Reading a minibinder interface through its substitutions

Our target is a bacterial DUF302 domain-containing protein: MNRNENLYSVESDKDVTQFVADFSAIAAANEFVINNADSMSMKENFRAHGGIVPDEFDLHMVQLCKPTKADKSLTFNPERAVLMPKFVMVFSKNGKTQIRYMSYSAADIAEIVPGDADFPASLDQTFAKIRSMIDEAK

Our starting minibinder is: SLRGMSPAQIRRQRHSLKNGIRMLKRAMDKGEPITEQKMNSLFYGLSKSLYKEIVRAARRALKKGLSFEETAAALERAFDAS

Backbone model:
């Protein structure tokens, strides 16, 4: 149960494409950029590499970045990099659009990147902002 | 272009335009530079042809230093003319 507290899990009545479009615009208004805007659709990515997925398969992986924060953060401590990628997963399941976003607790951050006192609080602020943007888009 | 789209497709395209314009206002109010990457995120839901026309109109308006209201009107005109 406690590990589920890091997994934000909601659904939307929008289809996957409409949620992703709305979420992308909201993220742009909040100083985020989408790093993988041309390659979010895993159906298209798999098929481009010879993979076989059914037509009803729809998974978008949305990679967010705050570039004017990330540059200073990673220049200061590149050990942070393993926790810096931010992915919102958006997929169809049982006729509904599902959204999943995994974050980390402050304790887990401190264990994974020890000796970096400012990182847990800074990253937690970003997690909260991403969840609020998901809520606005759903 | 809107040519060849169903009414439902046009409604979805217009929704994406209006949402992108609303979010553009937030970015401009914060004084953020409107980069190509930000344009791509703001107008992600538009078809490729509409996206090209909207971004062209936005770059022109921003280069001229137009207000948000003038920029939004230019984007709506570019959409309607597509």
């Amino acid at each position: 149960m406690n590990r589920n507290e890091n997994l934000y899990s909601v659904e939307s009545d929008k289809d996957v494409t409409q949620f992703v479009a709305d979420f992308s615009a909201i993220a742009a208004a909040n100083e985020f950029v989408i790093n993988n805007a041309d390659s979010m659709s895993m159906k298209e990515n798999f098929r481009a590499h010879g993979g076989i997925v059914p037509d009803e398969f729809d998974l978008h992986m949305v990679q967010l970045c705050k570039p004017t924060k990330a540059d200073k953060s990673l220049t200061f401590n590149p050990e942070r990099a393993v926790l810096m990628p931010k992915f919102v997963m958006v997929f169809s399941k049982n006729g509904k659009t599902q959204i999943r976003y995994m974050s980390y607790s402050a304790a887990d951050i401190a264990e994974i990147v020890p000796g970096d006192a400012d990182f847990p609080a800074s990253l937690d602020q970003t997690f909260a902002k991403i969840r609020s943007m998901i809520d606005e888009a759903k | 272009s809107l040519r060849g789209m169903s009414p439902a497709q046009i409604r979805r395209q217009r929704h994406s335009l209006k949402n992108g314009i609303r979010m553009l206002k937030r970015a401009m109010d914060k004084g953020e530079p409107i980069t190509e990457q930000k344009m791509n995120s703001l107008f992600y839901g538009l078809s490729k042809s509409l996206y090209k026309e909207i971004v062209r109109a936005a770059r022109r308006a921003l280069k001229k230093g137009l207000s948000f209201e003038e920029t939004a009107a230019a984007l709506e005109r570019a959409f309607d003319a597509s």

The structures and effects we discuss are all model-based predictions, and none has been tested by experiment.

1. We begin with M23D, taking the starting binder as our working design. Met23 sits on the binder's first helix and rests against the target's Ala25, Ile26 and Ala29. With aspartate there, predicted affinity decreases, so we keep methionine. The variant cannot be placed reliably on the target, which leaves no new contacts to read. A short, charged side chain probably fits this nonpolar patch poorly, since it would have to shed water with little in return.

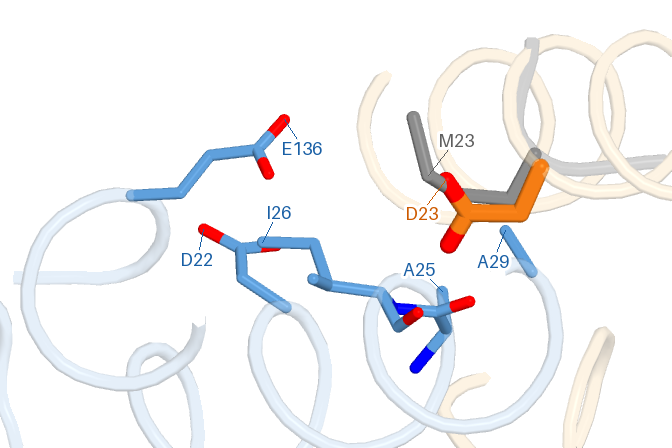
M23D is laid onto the earlier design's pose near the target's Ala25, Ile26 and Ala29, with the old side chain gray, the new one orange and target residues blue. Here and below, any dashes link polar atoms that lie close in one sampled model; the text follows the consensus of the predictions, so the two can differ.

2. This step combines M23Q, K30Q and N40S. Met23 covers the patch we just saw, Lys30 hydrogen-bonds to the backbone of the target's Ala29, and Asn40, on the binder's second helix, only grazes the target's Ala37 and Asp38. Predicted affinity decreases, and the working design stands. The binding geometry is uncertain. Glutamine is close to methionine in size, so its polar tip may be the trouble, but we cannot separate that from the other substitutions.

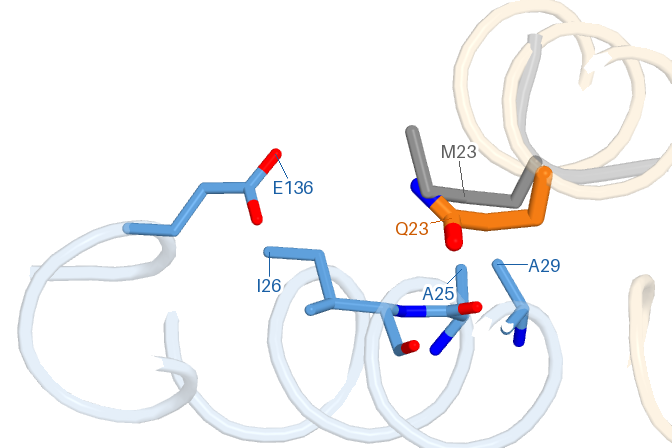
M23Q is laid onto the earlier design's pose beside the target's Ala25, Ile26 and Ala29.

3. Now consider Y44F, which removes a hydroxyl from a binder loop. Tyr44 lies against the target's Val20, Ala21 and Met40. The result is a decrease in predicted affinity, and tyrosine stays. We get no dependable pose, and the old contacts do not explain the loss, because phenylalanine keeps the ring and the hydroxyl has no identified partner on the target.

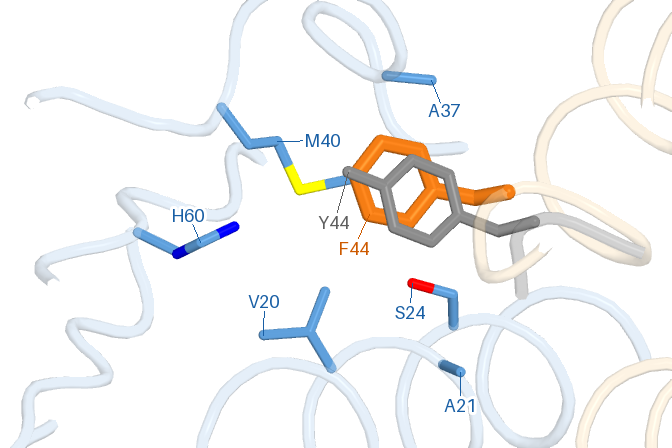
Y44F is shown with the target's Val20, Ala21, Ala37 and Met40.

4. Next come N19H, K38M and Y44W. Asn19, on the first helix, brushes the target's Asp22 and Ala25. Lys38, on the second, hydrogen-bonds to the backbone of the target's Ala28, and Tyr44 sits as before. Together they decrease predicted affinity, and none is kept. Methionine cannot make lysine's hydrogen bond and tryptophan needs more room than tyrosine, but without a trustworthy pose these remain possibilities.

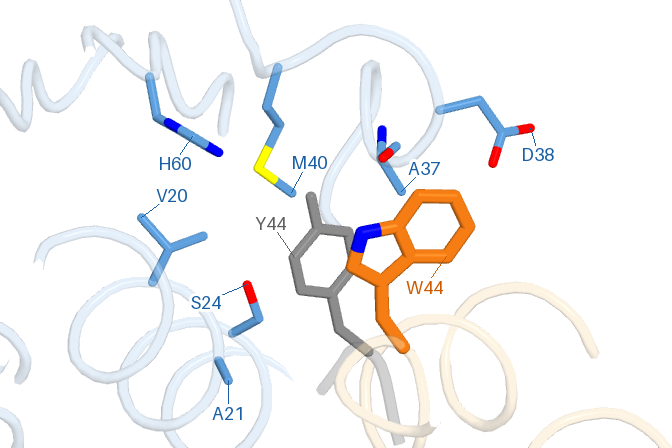
Y44W is laid onto the earlier design's pose near the target's Val20, Ala21 and Met40.

5. Q37R changes a second-helix glutamine that leans on the target's Val33 and hydrogen-bonds to the backbone of Ile34. Predicted affinity is essentially unchanged, so we stay with glutamine. Arginine keeps the Val33 contact and bonds to the target's Asn35 instead, while the binder's Tyr44 picks up the target's Ala37. This looks like an even trade of polar contacts.

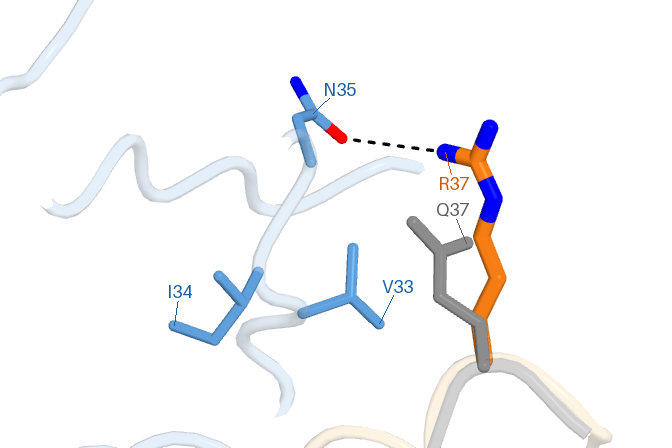
Q37R appears beside the target's Val33, Ile34 and Asn35.

6. With M23L, we put another hydrophobic residue where methionine meets the target's Ala25, Ile26 and Ala29. Predicted affinity decreases, and Met23 remains. No reliable bound arrangement emerges. Being nonpolar is apparently not enough here: leucine is shorter and branched, and the patch may need methionine's reach and flexibility.

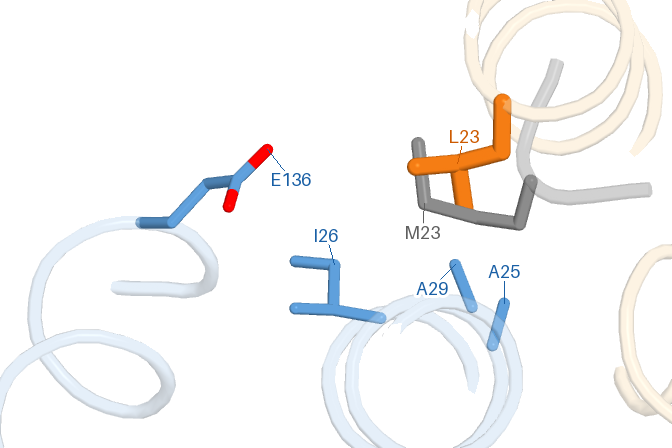
M23L is shown against the target's Ala25, Ile26 and Ala29.

7. Let us take M23A, E32K and S67T together. Met23 is on its nonpolar patch, the binder's loop residue Glu32 lies near the like-charged Glu31 of the target, and Ser67, also in a binder loop, has no lasting target contact. We see predicted affinity decrease, and we keep none of them. The pose is unresolved. Lysine should relieve the repulsion, but losing most of the methionine side chain could outweigh that. This step cannot tell the effects apart.

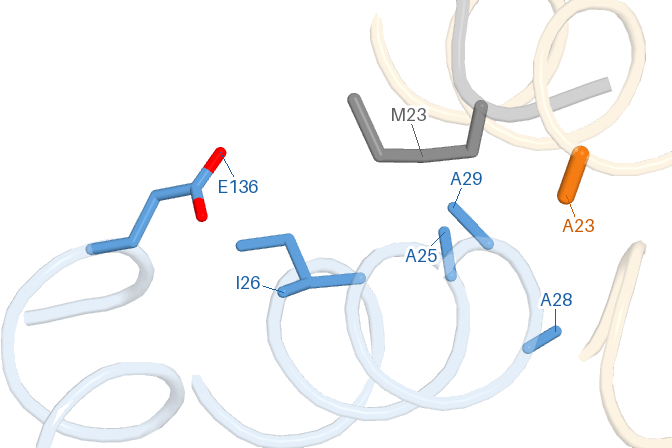
M23A is shown with the target's Ala25, Ile26, Ala28 and Ala29.

8. Here the substitutions are R12V, R26D and E32S. On the first helix, Arg12 just reaches the target's Gln18, while Arg26 rests on the target's Ala29 and forms a salt bridge with its Glu136. Glu32 still faces the target's Glu31. Predicted affinity decreases, leaving the working design as it is. We have no firm pose, but one suspect is R26D, which would replace an attraction to Glu136 with a repulsion.

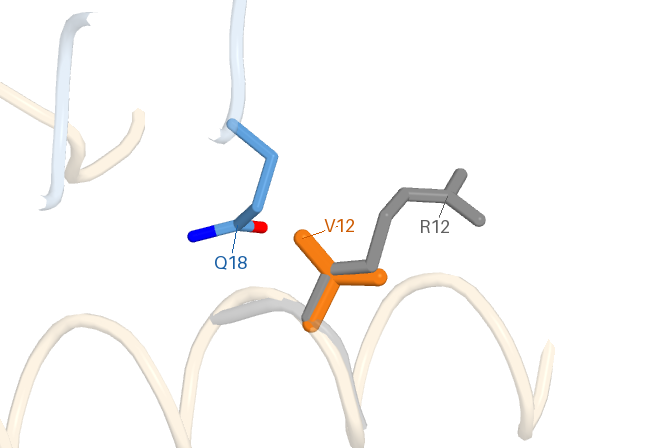
R12V is laid onto the earlier design's pose near the target's Gln18.

9. R26H alters only the arginine that meets the target's Ala29 and Glu136. On its own, this substitution decreases predicted affinity, so Arg26 stays. Where the histidine ends up is uncertain. It is shorter than arginine and mostly uncharged at neutral pH, so it probably cannot sustain the salt bridge.

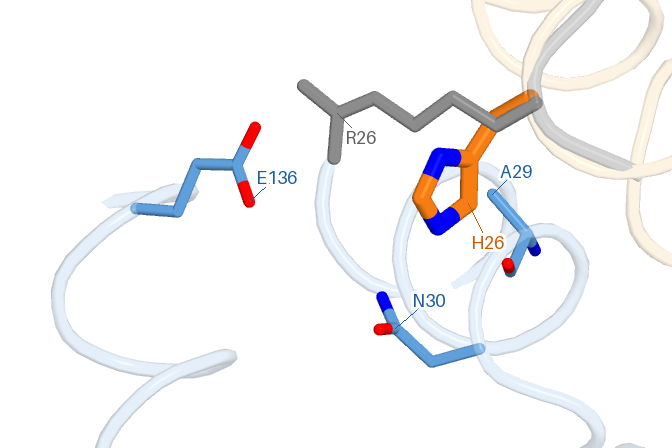
R26H is laid onto the earlier design's pose near the target's Ala29, Asn30 and Glu136.

10. We turn to H15T, Q37L and S41V. His15, on the first helix, touches the target's Gln18 and hydrogen-bonds to its Asp22. Gln37 holds the target's Val33 and Ile34, and Ser41, on the second helix, shares a backbone-to-backbone hydrogen bond with the target's Ala25. Predicted affinity decreases, and the set is dropped. The complex is too uncertain to give contacts. Leucine cannot hydrogen-bond through its side chain and threonine may fall short of Asp22, though we cannot blame any single substitution.

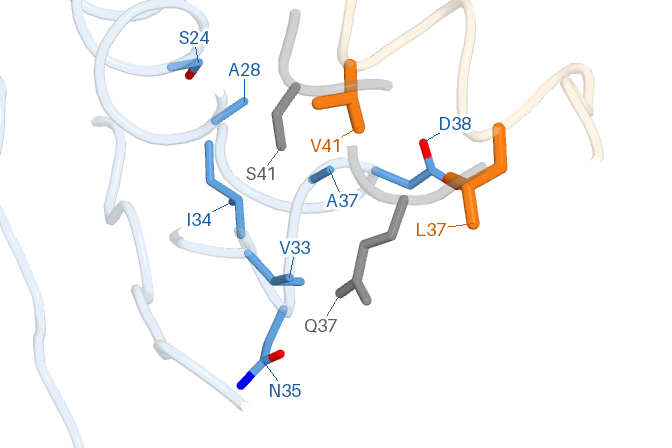
S41V and Q37L are shown with the target's Ser24, Ala28, Val33 and Ile34.

11. Now take S41Q alone, at the serine whose contact is that backbone bond to the target's Ala25. Predicted affinity increases greatly, and this becomes the working design. Gln41 keeps the bond, adds hydrogen bonds to the target's backbone at Ser24, Phe32 and Ile34, and nestles against its Ala28, Val33 and Ile34. Elsewhere, the binder's His15 settles against the target's Asp22, and Tyr44 gains contact with the target's Ser24 and a hydrogen bond to its Ala37 backbone. Glutamine's amide can both donate and accept hydrogen bonds, and it seems to reach far enough to engage the target's helix and the adjoining loop at once.

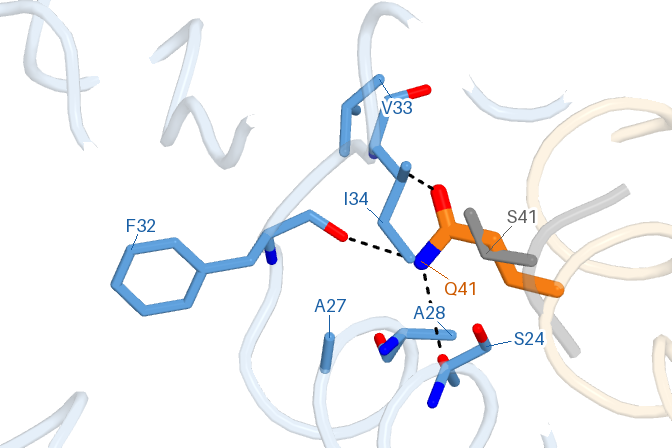
S41Q is shown among the target's Ser24, Ala28, Phe32, Val33 and Ile34.

12. On this background we try R12G, E32R and Q41N. Arg12 skims the target's Gln18, Glu32 presses against the target's Glu31, and Gln41 makes the network we just saw. Predicted affinity decreases sharply, so all three are discarded. Gly12 remains marginal. Arg32 forms a salt bridge with Glu31, as does the binder's Lys38, which gives up its bond to the target's Ala28. Asn41 holds on to the target's Ala25 and Ile34 but loses Ser24, Ala28, Phe32 and Val33. The likeliest cause, though not isolated here, is that asparagine carries the same amide on a chain one carbon shorter.

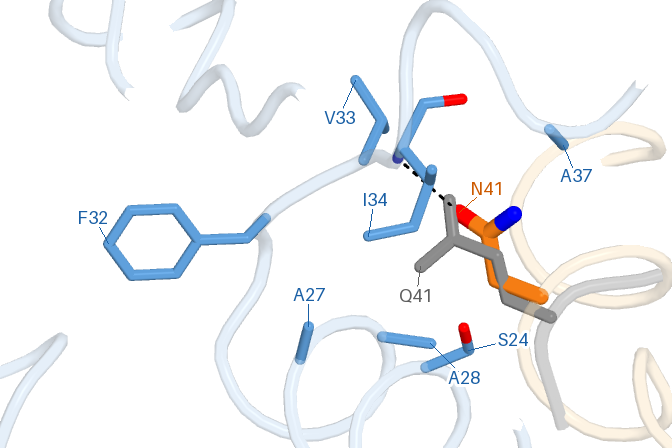
Q41N is shown among the target's Ser24, Ala28, Phe32, Val33 and Ile34.

13. N19V replaces the first-helix asparagine that lightly contacts the target's Asp22 and Ala25. We get an increase in predicted affinity, and Val19 joins the working design. Valine now sits against Asp22. A compact nonpolar group may fit against the carbon portion of that residue better than an amide that has no hydrogen-bond partner on the target.

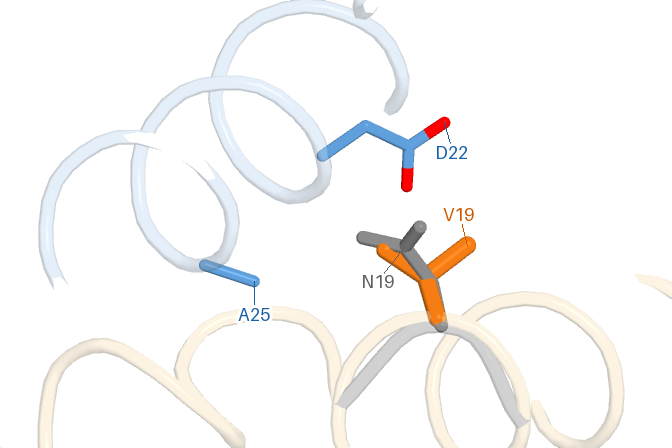
N19V appears beside the target's Asp22 and Ala25.

14. This step brings A27L, E32K and K38Q. Ala27, on the first helix, has no stable contact with the target. Glu32 lies against the target's Glu31, and Lys38 bonds to the backbone of the target's Ala28. Predicted affinity increases, and we carry all three forward. Leu27 covers the target's Ala28 and Ala29, Lys32 forms a salt bridge with Glu31, and Gln38 rests on Ala28. The binder's Lys30 swaps its bond to the Ala29 backbone for a salt bridge with Glu31, and Gln37 regains its bond to the backbone of the target's Ile34. Added nonpolar contact and better charge pairing could both contribute, but we cannot divide the credit.

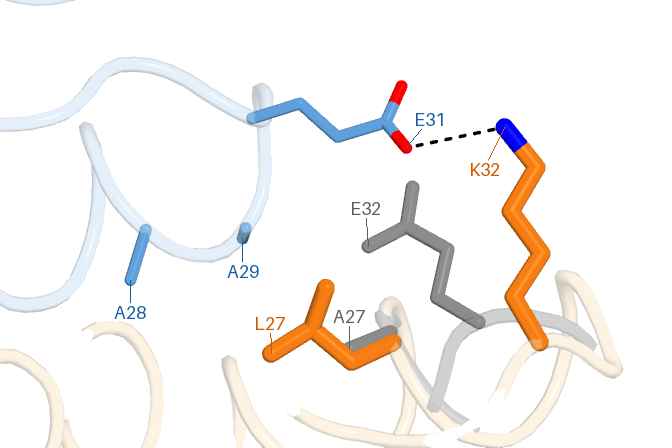
E32K and A27L are shown with the target's Ala28, Ala29 and Glu31.

15. D29E lengthens an acidic residue on the binder's first helix that has no persistent contact with the target. Predicted affinity holds about level, and we keep Asp29. Glutamate finds no steady partner either, which is presumably why the extra length matters so little.

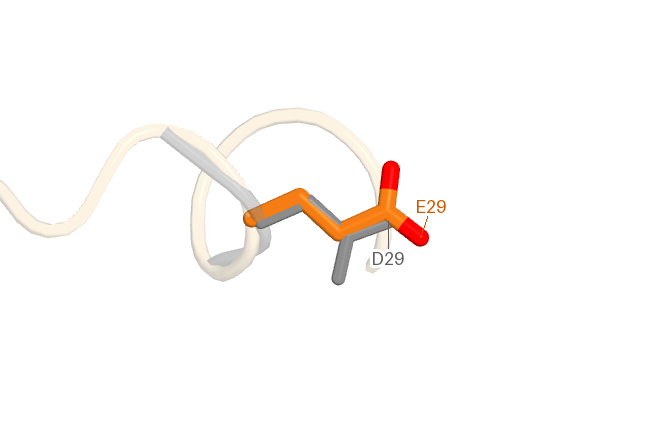
D29E is shown, with no target residue close enough to draw.

16. With P7R, we change a proline early in the first helix that likewise does not engage the target. There is no appreciable change in predicted affinity, so Pro7 stays. Arginine makes no lasting contact, suggesting that this position lies too far from the interface for a new charge to count.

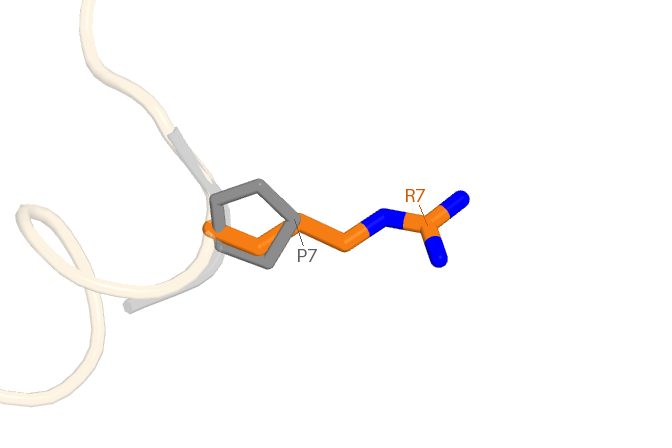
P7R is shown, with no target residue near enough to include.

17. Y44L returns us to the loop tyrosine, which now lies against the target's Ala21, Ser24 and Met40 and bonds to its Ala37 backbone. Predicted affinity stays about the same, and the working design keeps Tyr44. Leucine retains only the contact with Ser24, so the contacts do not explain this tolerance. Recall that phenylalanine is unfavorable here in the starting binder. Perhaps the fuller interface now depends less on this position, although the differing backgrounds prevent a direct comparison.

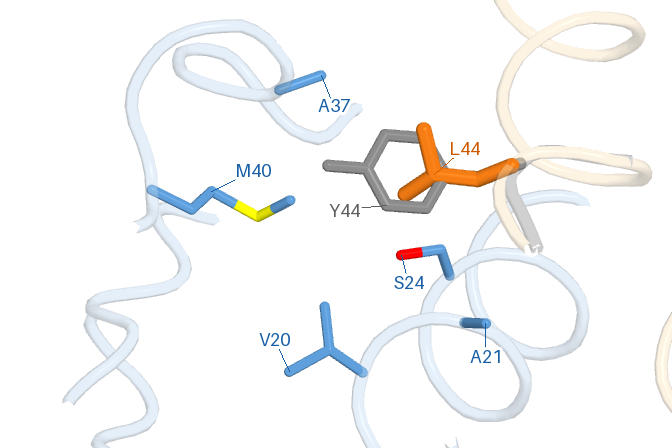
Y44L is shown with the target's Ala21, Ser24, Ala37 and Met40.

The best design overall comes from step 14 and carries N19V, A27L, E32K, K38Q and S41Q. Its predicted affinity is far higher than the starting binder's, and its interface is modelled with confidence.

Here is its sequence: SLRGMSPAQIRRQRHSLKVGIRMLKRLMDKGKPITEQQMNQLFYGLSKSLYKEIVRAARRALKKGLSFEETAAALERAFDAS

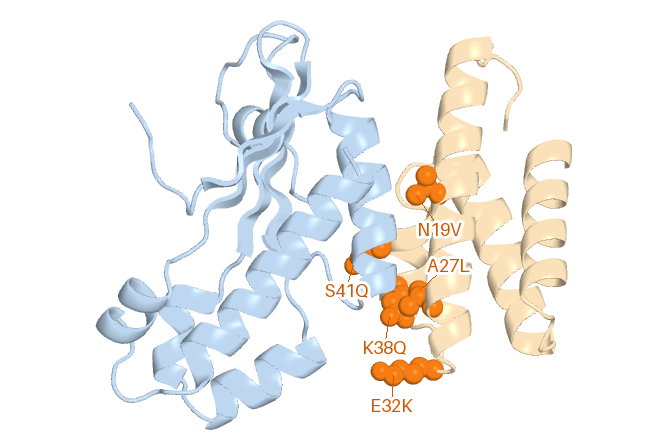
The whole final complex shows the target in pale blue and the binder in pale orange, with side chains that differ from the start as orange spheres.

So what does this target want from a binder? Above all, the predictions favor glutamine at binder position 41, with an amide that reaches the target's backbone at Ser24, Phe32 and Ile34. Along the target's helix, they favor a compact valine at binder position 19, a flexible methionine at 23, and a long, positive arginine at 26 to meet the target's Glu136. As a group, they also favor Leu27 and Gln38 over the target's Ala28, and Lys32, which joins the binder's Lys30 opposite the target's Glu31. The binder's His15, Gln37 and Tyr44 supply further packing and hydrogen bonds, with arginine tolerated at 37 in the starting design and leucine at 44 in the best one.

The predictions argue against aspartate or leucine at binder position 23, histidine at 26 and, at least in the starting design, phenylalanine at 44. Less directly, the combined substitutions caution against shortening Gln41 or placing an acid opposite the target's Glu31 or Glu136. The changes tried away from the interface, at binder positions 7 and 29, offer no predicted gain.